Fitting an antibody to a site of greasy side chains, arginines and exposed backbone

The target is a secreted protein, and the site on it poses a mixed chemical problem. A helix and the neighbouring strands display aromatic and aliphatic side chains among several arginines. A binder that covers such a surface displaces water from nonpolar, polar and charged groups alike, and each has different needs once the water is gone.

Target sequence: MPASRVSAEAIAARLSAVGLITRVEERDRCTSVEAEVPESLSAESWREVLEVLAEADRFGLHATSLNGRTLWAVVRKAAPTTGDVGGPSYQR

Starting antibody Fv: VH: EVQLVQSGAEVKKPGSSVKVSCKASGGTFMDYTISWVRQAPGQGLEWMGAIDAFNGATNYAQKFQGRVTITADESTSTAYMELSSLRSEDTAVYYCARDLFFPEPRAYWGQGTLVTVSS VL: NFMLTQPHSVSESPGKTVTISCTRSSGSIDIAYVQWYQQRPGSAPTTVIYENTKRPSGVPDRFSGSIDSSSNSASLTISGLKTEDEADYYCQSFDLNKVVVVFGGGTKLTVL

Predicted starting complex, target first:
């Protein structure tokens, strides 16, 4: 699996510049970005958002409320050390 | 290598429910979104909904809202689709698919589960 | 939701080129990526084009995808047509506002 060439913070900054409200969260195997999408977003802004998301390892979009939408992006961390139970069985 | 293995074919009566499983291997479960897509005999592909295994969030097609429930069990790397109040028009092959929203570079599909709804 | 409209069927001779269209009914075709799937009878679909124009490894370069903003459509083009290309083909995109996947109705390709 190719590793992301950008940090989660860089992704969050670019999404914020487009007008999305972002939250970055550290997790065991990744750093995630969640961003709330404004009720309206121009076609140009959507293109920028999709270009930013394409730099993440994984991303998606889901509905959260009647009119709410949240997008998410994940930047993976390095594989666990050899000291972990189960060893490095990292797969794509 | 990602592999999606689905539960076996089912025959159901109208008014009942069916729950189809989809077990994923290769990579981590948190890395993907699982969609459910059905295909009635001789018909096209119809997206039913999806779950983000990452956070449990679901999206459903309006046609199935209220009848379909998609869940995931991260500990077993298994997603489930339950369709209630079955009718004869629900007879179809049901597929799970990974990376259907944003493939890299391809979506991965289970082998399909035939559900037949008949008296 | 918008619809993705494909011709019901197309046919062409081996060695020739066929193009399958996929027209989006509302909103711009450019706003979300388009994928193309091949499905042979009795099998699950497989990806032949992703992100509008890209091929997964193992898909021959005679398969190509394109976007035409002026007609609000995507196209799958198969050159050097072979009998094994006979299959159903589906385009797929997403409705970013409703957060749903949309499939085209499918095109049956016959190689004569």
């Amino acid at each position: 699996m190719p590793a992301s060439r950008v940090s989660a913070e860089a992704i969050a900054a670019r999404l914020s510049a487009v007008g999305l409200i972002t939250r970055v969260e550290e997790r065991d195997r990744c750093t995630s970005v969640e961003a709330e999408v404004p009720e309206s977003l121009s076609a140009e802004s959507w293109r920028e958002v999709l270009e930013v998301l394409a730099e993440a390892d994984r991303f998606g979009l889901h509905a959260t409320s009647l009119n709410g939408r949240t997008l998410w992006a994940v930047v993976r961390k390095a594989a666990p050390t050899t000291g972990d139970v189960g060893g490095p069985s990292y797969q794509r | 290598e990602v592999q999606l293995v689905q539960s076996g074919a089912e025959v159901k009566k109208p008014g009942s429910s069916v729950k189809v499983s989809c077990k994923a291997s290769g990579g981590t479960f948190m890395d993907y979104t699982i969609s459910w897509v059905r295909q009635a005999p001789g018909q096209g592909l119809e997206w039913m909904g999806a779950i983000d295994a990452f956070n449990g969030a679901t999206n459903y097609a309006q046609k199935f809202q209220g009848r379909v429930t998609i869940t995931a069990d991260e500990s077993t790397s298994t997603a489930y689709m339950e369709l209630s109040s079955l009718r004869s028009e629900d007879t179809a092959v049901y597929y799970c698919a990974r990376d259907l929203f944003f493939p890299e570079p391809r979506a991965y599909w289970g082998q399909g589960t035939l559900v037949t709804v008949s008296s | 939701n918008f619809m993705l409209t494909q011709p019901h069927s197309v046919s062409e001779s081996p060695g020739k080129t066929v193009t399958i269209s996929c027209t989006r009914s509302s909103g711009s075709i450019d706003i979300a990526y388009v994928q193309w799937y091949q499905q042979r009878p009795g099998s699950a679909p497989t990806t032949v084009i992703y992100e509008n124009t890209k091929r997964p490894s193992g898909v021959p370069d005679r398969f190509s995808g394109s976007i035409d903003s002026s007609s609000n459509s995507a196209s799958l083009t198969i050159s050097g047509l072979k009998t094994e290309d006979e299959a159903d083909y589906y385009c797929q995109s997403f409705d970013l506002n409703k957060v749903v996947v949309v499939f085209g109705g499918g095109t049956k390709l016959t190689v004569l």

Binder residues carry the prefix H: for the heavy chain or L: for the light chain, and are numbered sequentially along each chain, not by an antibody scheme. Residues without a prefix, such as histidine H62 and leucine L61, belong to the target. Every structure and outcome here comes from computation, and none from an experiment.

In the starting model, the heavy chain meets the strands around R58, F59, H62 and W72, while the light chain reaches A43 and W46 on the helix and the strand residues L61, A63 and R69. Each step mutates the running best and is compared with it.

Step 1 is H:A57N, in CDR-H2, where the alanine rests against H62. The predicted change in binding is an increase, and the mutation is kept. The asparagine also lies against H62, but the pose shifts: the backbone of H:T58 now hydrogen bonds to H62, and CDR-H3 gains contacts with F59 and L61, while H:D52 loses its hydrogen bond to W72. The benefit probably comes from this reseating.

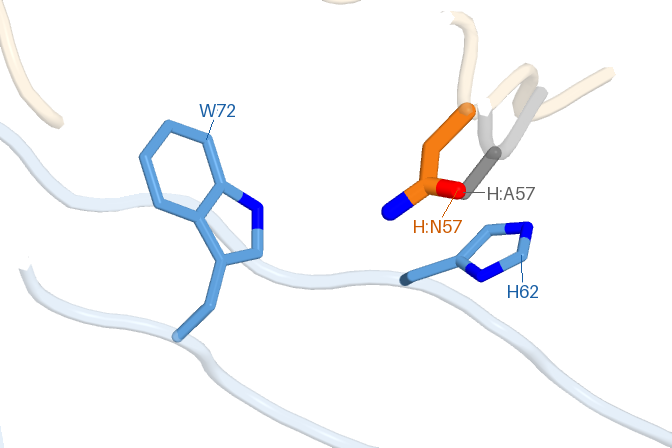
H:A57N beside target H62 and W72, with the old side chain gray, the new one orange and target residues blue. Dashes in these pictures mark polar contacts in a single prediction; a bond that most other predictions lack is treated as absent in the text.

Step 2 is H:M30S/D99M/P103I. In the running best, H:M30 touches Q91, H:P103 touches F59, and H:D99 has no stable partner. The modelled interface is plausibly as stable as before, so the running best stands. In a shifted pose, the serine grazes R58, the other two new residues make no lasting contact, and the backbone of L:L96 bonds to R69. Small gains and losses may cancel.

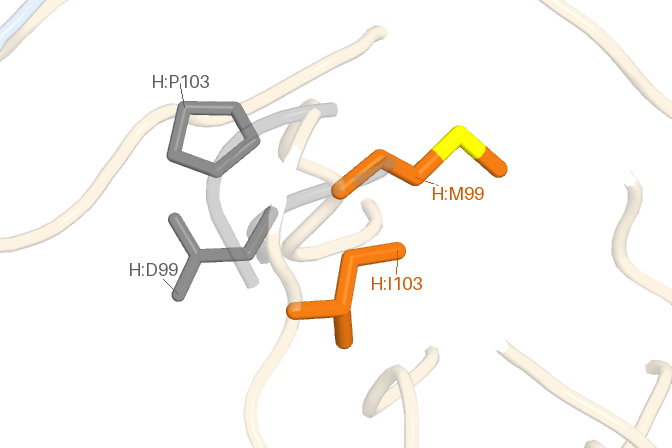
H:P103I and H:D99M, with the old binder laid onto the new pose and no target residue near enough to draw.

Step 3 is H:F102E, replacing a CDR-H3 ring that lies against L50, F59 and L61. If this mutation were made, binding would be expected to suffer badly, and it is dropped. The glutamate forms a salt bridge with R58 and a hydrogen bond to the F59 backbone, but leaves both leucines as the pose moves. These polar bonds apparently cannot repay the lost nonpolar contact and the cost of stripping water from a carboxylate.

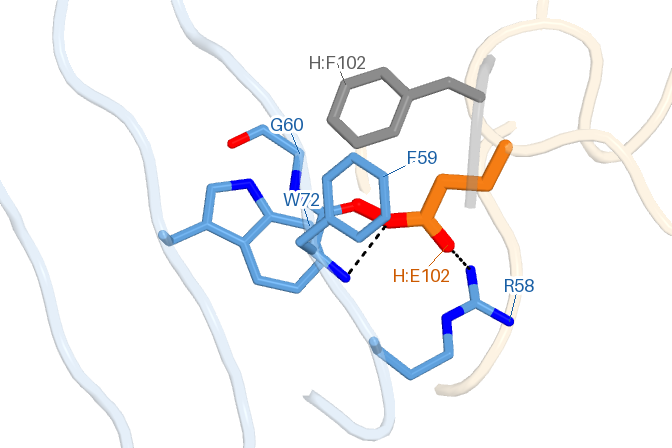
H:F102E with target R58, F59, G60 and W72, the old binder laid onto the new pose.

Step 4 combines H:N57A with L:S28D. The asparagine touches H62, and the serine has no regular partner. Predicted binding decreases, and neither mutation is kept. The aspartate only brushes A43, while the pose shifts and the hydrogen bonds from H:T58 to H62 and from H:N59 to L61 disappear. Since H:N57A undoes step 1, it is the likelier cause.

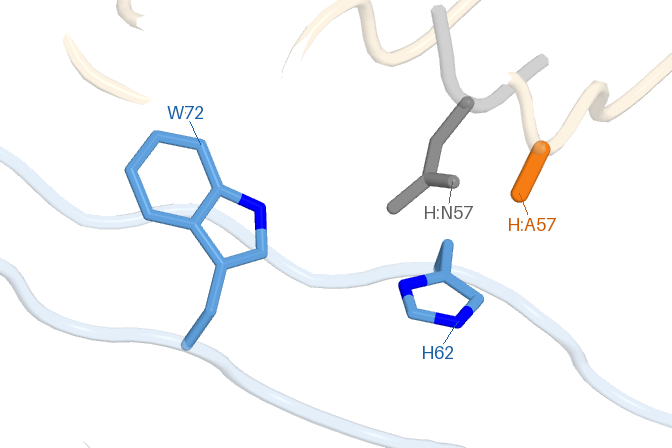
H:N57A beside target H62 and W72.

Step 5 is H:N59D. This CDR-H2 asparagine leans on H62 and hydrogen bonds to the backbone of both L61 and A63. The computed interface is plausibly less stable, so the asparagine stays. Aspartate keeps the bond to A63 and adds one to H62, but loses the one to L61. An amide can both donate and accept hydrogen bonds, whereas a carboxylate only accepts, which probably makes it a poorer match for this stretch of backbone.

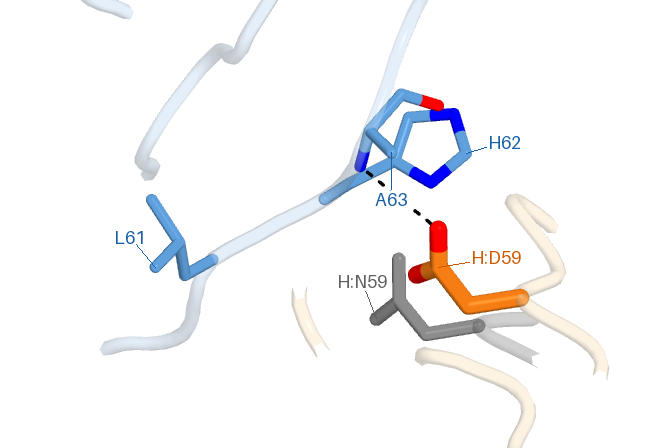
H:N59D along target L61, H62 and A63.

Step 6 joins H:F101N/E104F to L:I31V. Beforehand, H:F101 grazes L61, H:E104 has no lasting contact, and L:I31 sits on A43 and W46. With these mutations, binding is predicted to improve, and all three are carried forward. The valine keeps the same partners and H:N101 has none, but H:F104 settles against L50, L53, A54 and F59. Covering this nonpolar patch between helix and strand is the likeliest explanation, although no variant isolates it.

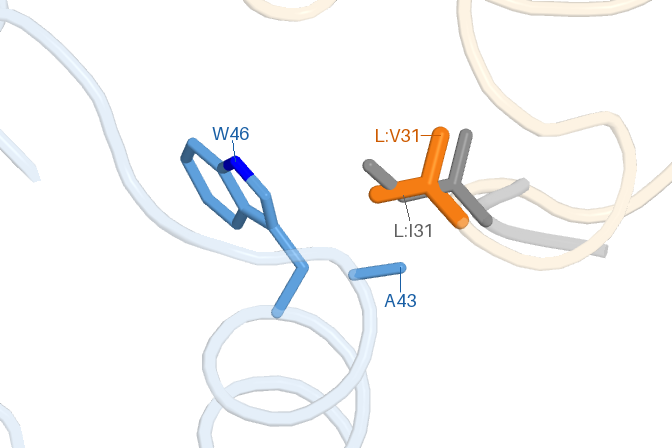
L:I31V beside target A43 and W46.

Step 7 is H:P103I with L:N97T/V100A. The proline touches L50, L53 and F59, L:N97 hydrogen bonds to R69, and L:V100 has no steady partner. The computed effect on binding is an increase, giving a new running best. The isoleucine adds A54 to the proline's contacts, while H:F104 gives up L50 and L53. The threonine merely skims R69, and the alanine makes no contact. H:P103I found no partner in step 2, so its behaviour seems to depend on the surrounding loop, and its share of this gain is unknown.

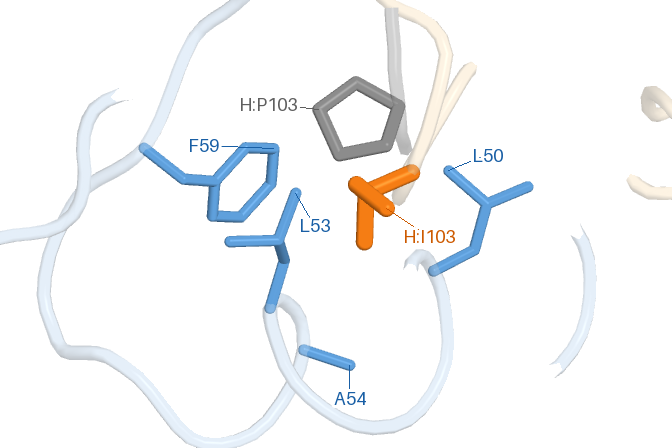
H:P103I among target L50, L53, A54 and F59.

Step 8 is H:N55L, at a CDR-H2 residue that lies against W72. The modelled interface is plausibly less stable, and the mutation is set aside. Leucine still touches W72, but H:F54 loses that ring and L:V31 loses W46. A greasier side chain may gain little here while disturbing its neighbour's packing.

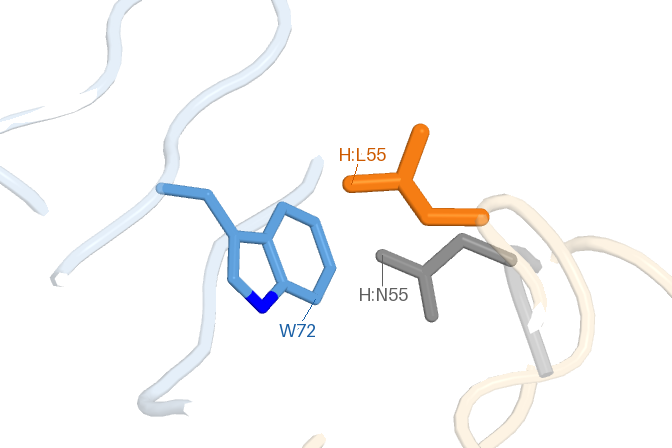
H:N55L beside target W72.

Step 9 pairs H:M30S with L:Y33P, and neither old residue now holds a stable contact with the target. If both were made, binding would probably improve according to the prediction, so both join the running best. The new residues do not engage the target either. Elsewhere, L:D30 forms a salt bridge with R47, L:V31 also reaches R47, and H:F104 regains L50 as H:F102 withdraws. Proline may reshape CDR-L1, but direct contacts do not explain the result.

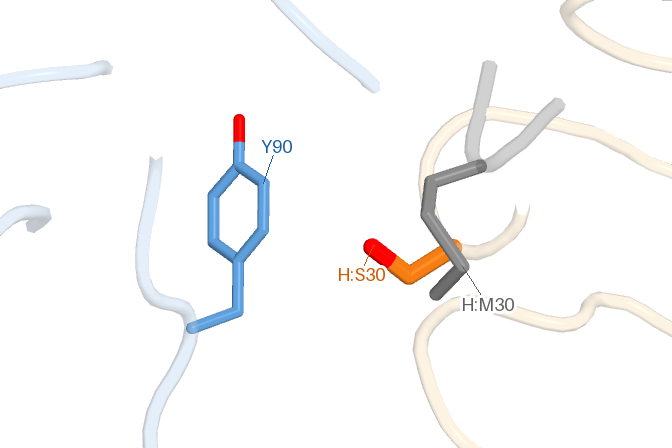
H:M30S near target Y90.

Step 10 is H:D31S/F102T with L:L96I. H:D31 forms salt bridges with R58 and R76, H:F102 just brushes L61, and L:L96 lies on W46 and L50 while its backbone bonds to R69. Predicted binding decreases, and the set is discarded. The serine offers only a backbone hydrogen bond to R58, the threonine has no partner, and the isoleucine misses L50. Lost charge pairing and lost helix contact could each contribute.

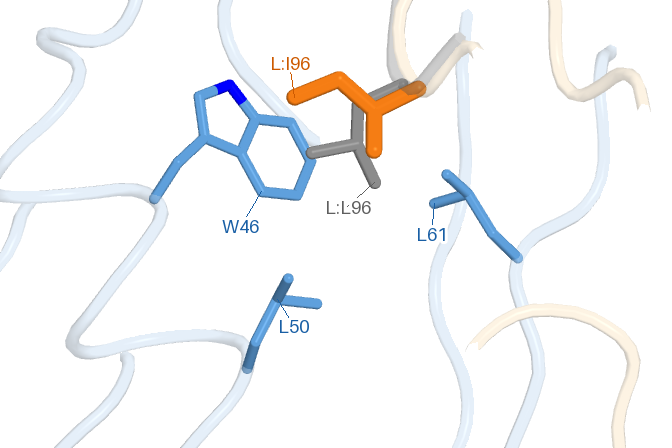
L:L96I with target W46, L50 and L61.

Step 11 is H:T28I/A53L with L:S28D. The two heavy-chain residues have no lasting contacts, and the serine lightly touches A43 and R47. The computed interface is plausibly about as stable as before, and the running best is unchanged. The larger heavy-chain side chains find no partner, while the aspartate forms a salt bridge with R47. That arginine already pairs with L:D30, so another acid may add little.

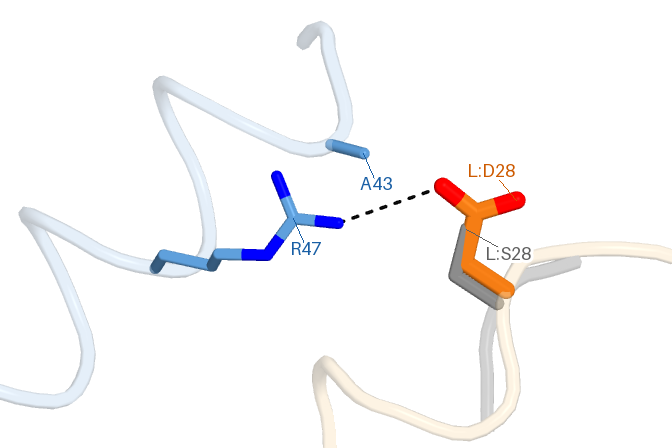
L:S28D near target A43 and R47.

Step 12 combines H:F104I with L:V99I. The phenylalanine lies against L50 and F59, and the valine against L61, A63 and R69. Were these mutations made, binding would be expected to weaken sharply, so neither is kept. H:I104 holds F59 but loses L50, L:I99 adds H62, and L:D30 and L:V31 let go of R47. Isoleucine may fail to span the patch as the ring does, or the extra carbon at L:99 may crowd the strand.

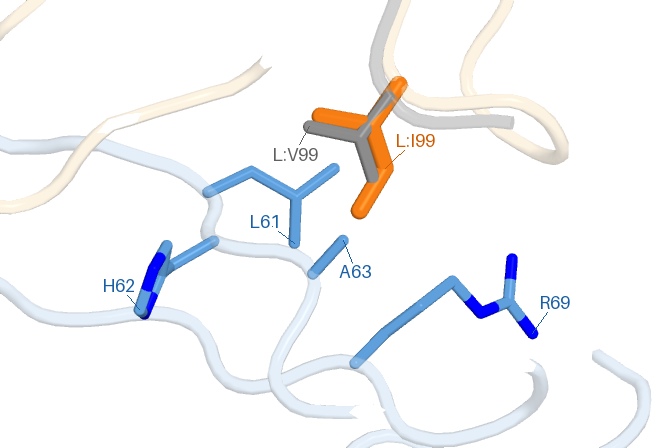
L:V99I with target L61, H62, A63 and R69.

Step 13 is H:N57S/N59T. Both asparagines touch H62, and H:N59 also bonds to the backbone of L61 and A63. The modelled change in binding is a decrease, and both asparagines stay. The serine hydrogen bonds to H62, but the threonine scarcely reaches L61 and makes neither backbone bond. H:D52 also replaces H:D31 as the partner of R58. Lost backbone pairing would fit step 5, though the two mutations cannot be separated here.

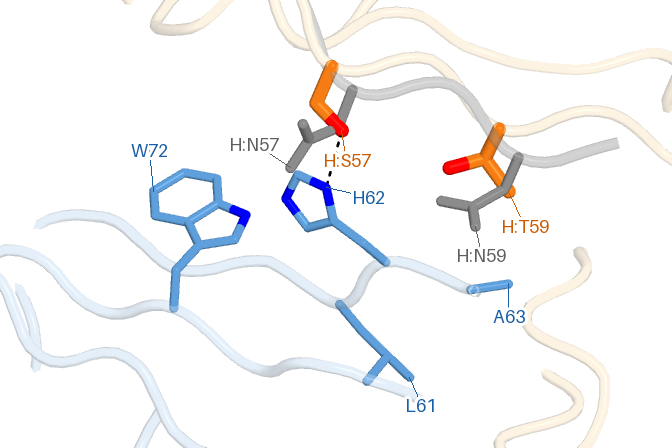
H:N57S/N59T with target L61, H62, A63 and W72.

Step 14 is H:T58Q/N101T with L:V31Y. H:T58 bonds to H62 through its backbone, H:N101 now touches F59, and L:V31 sits against A43, W46 and R47. The predicted interface is plausibly far less stable, and the mutations are dropped. Both heavy-chain positions keep their contacts, while the tyrosine trades R47 for S42 and L:L96 loses L50. This suggests that tyrosine is too bulky for a spot that accommodates valine or isoleucine, without clearing the other two mutations.

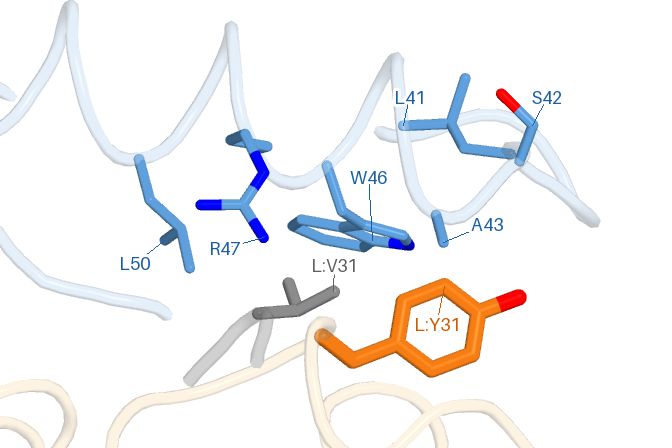
L:V31Y with target L41, S42, A43, W46, R47 and L50.

Step 15 is H:N59F with L:D30Q/F94W. H:N59 pairs with the backbone of L61 and A63, L:D30 bridges to R47, and L:F94 grazes L61. If these mutations were made, binding would be expected to fall steeply, and they are not kept. The model finds no reliable placement for this binder, so new contacts cannot be read. Removing the amide, removing the charge and adding bulk are all possible causes.

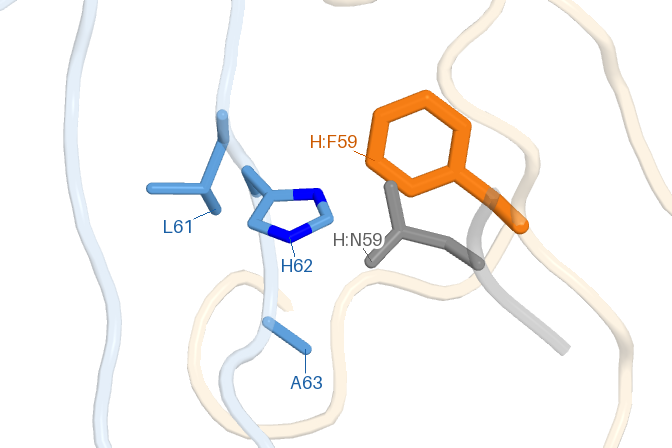
H:N59F with target L61, H62 and A63.

The overall best is the design from step 9, carrying H:M30S/A57N/F101N/P103I/E104F and L:I31V/Y33P/N97T/V100A. It is predicted to bind far better than the start, and its interface is modelled with confidence.

Final sequence: VH: EVQLVQSGAEVKKPGSSVKVSCKASGGTFSDYTISWVRQAPGQGLEWMGAIDAFNGNTNYAQKFQGRVTITADESTSTAYMELSSLRSEDTAVYYCARDLNFIFPRAYWGQGTLVTVSS VL: NFMLTQPHSVSESPGKTVTISCTRSSGSIDVAPVQWYQQRPGSAPTTVIYENTKRPSGVPDRFSGSIDSSSNSASLTISGLKTEDEADYYCQSFDLTKVAVVFGGGTKLTVL

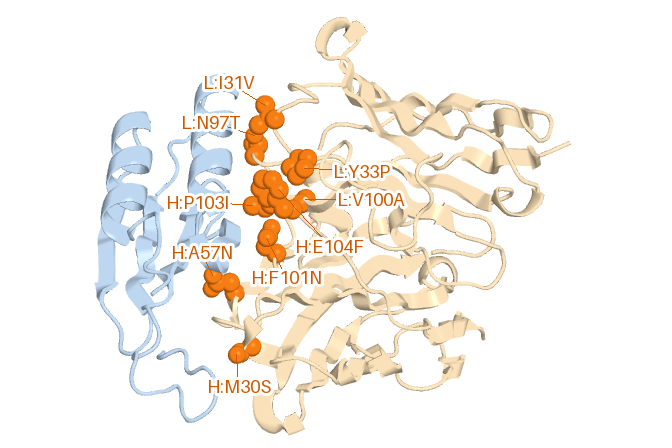
The whole final complex, with the target pale blue, the binder pale orange and side chains that differ from the start as orange spheres.

The predictions favor a binder that answers each part of this site in kind. Along L61 to A63, they favor asparagine at H:59 to pair with the backbone, and asparagine at H:57 beside H62. Over L50 and F59, they favor a nonpolar CDR-H3, with phenylalanine at H:104 next to H:I103 and H:F102. Against the helix, the preferred designs place modest aliphatic side chains, L:V31 and L:L96, on W46, while L:V99 covers the adjoining strand and H:F54 covers W72, V74 and Y90. Acids meet the arginines, H:D31 pairing with R58 and R76 and L:D30 with R47. Several of these preferences come from grouped mutations and remain tentative.

The predictions disfavor a charge in place of the ring at H:102, loss of the amide at H:59, leucine at H:55 and, less certainly, extra bulk at L:31 or L:99. They also give little reason to add a salt bridge when it costs nonpolar contact or serves an arginine that already has a partner.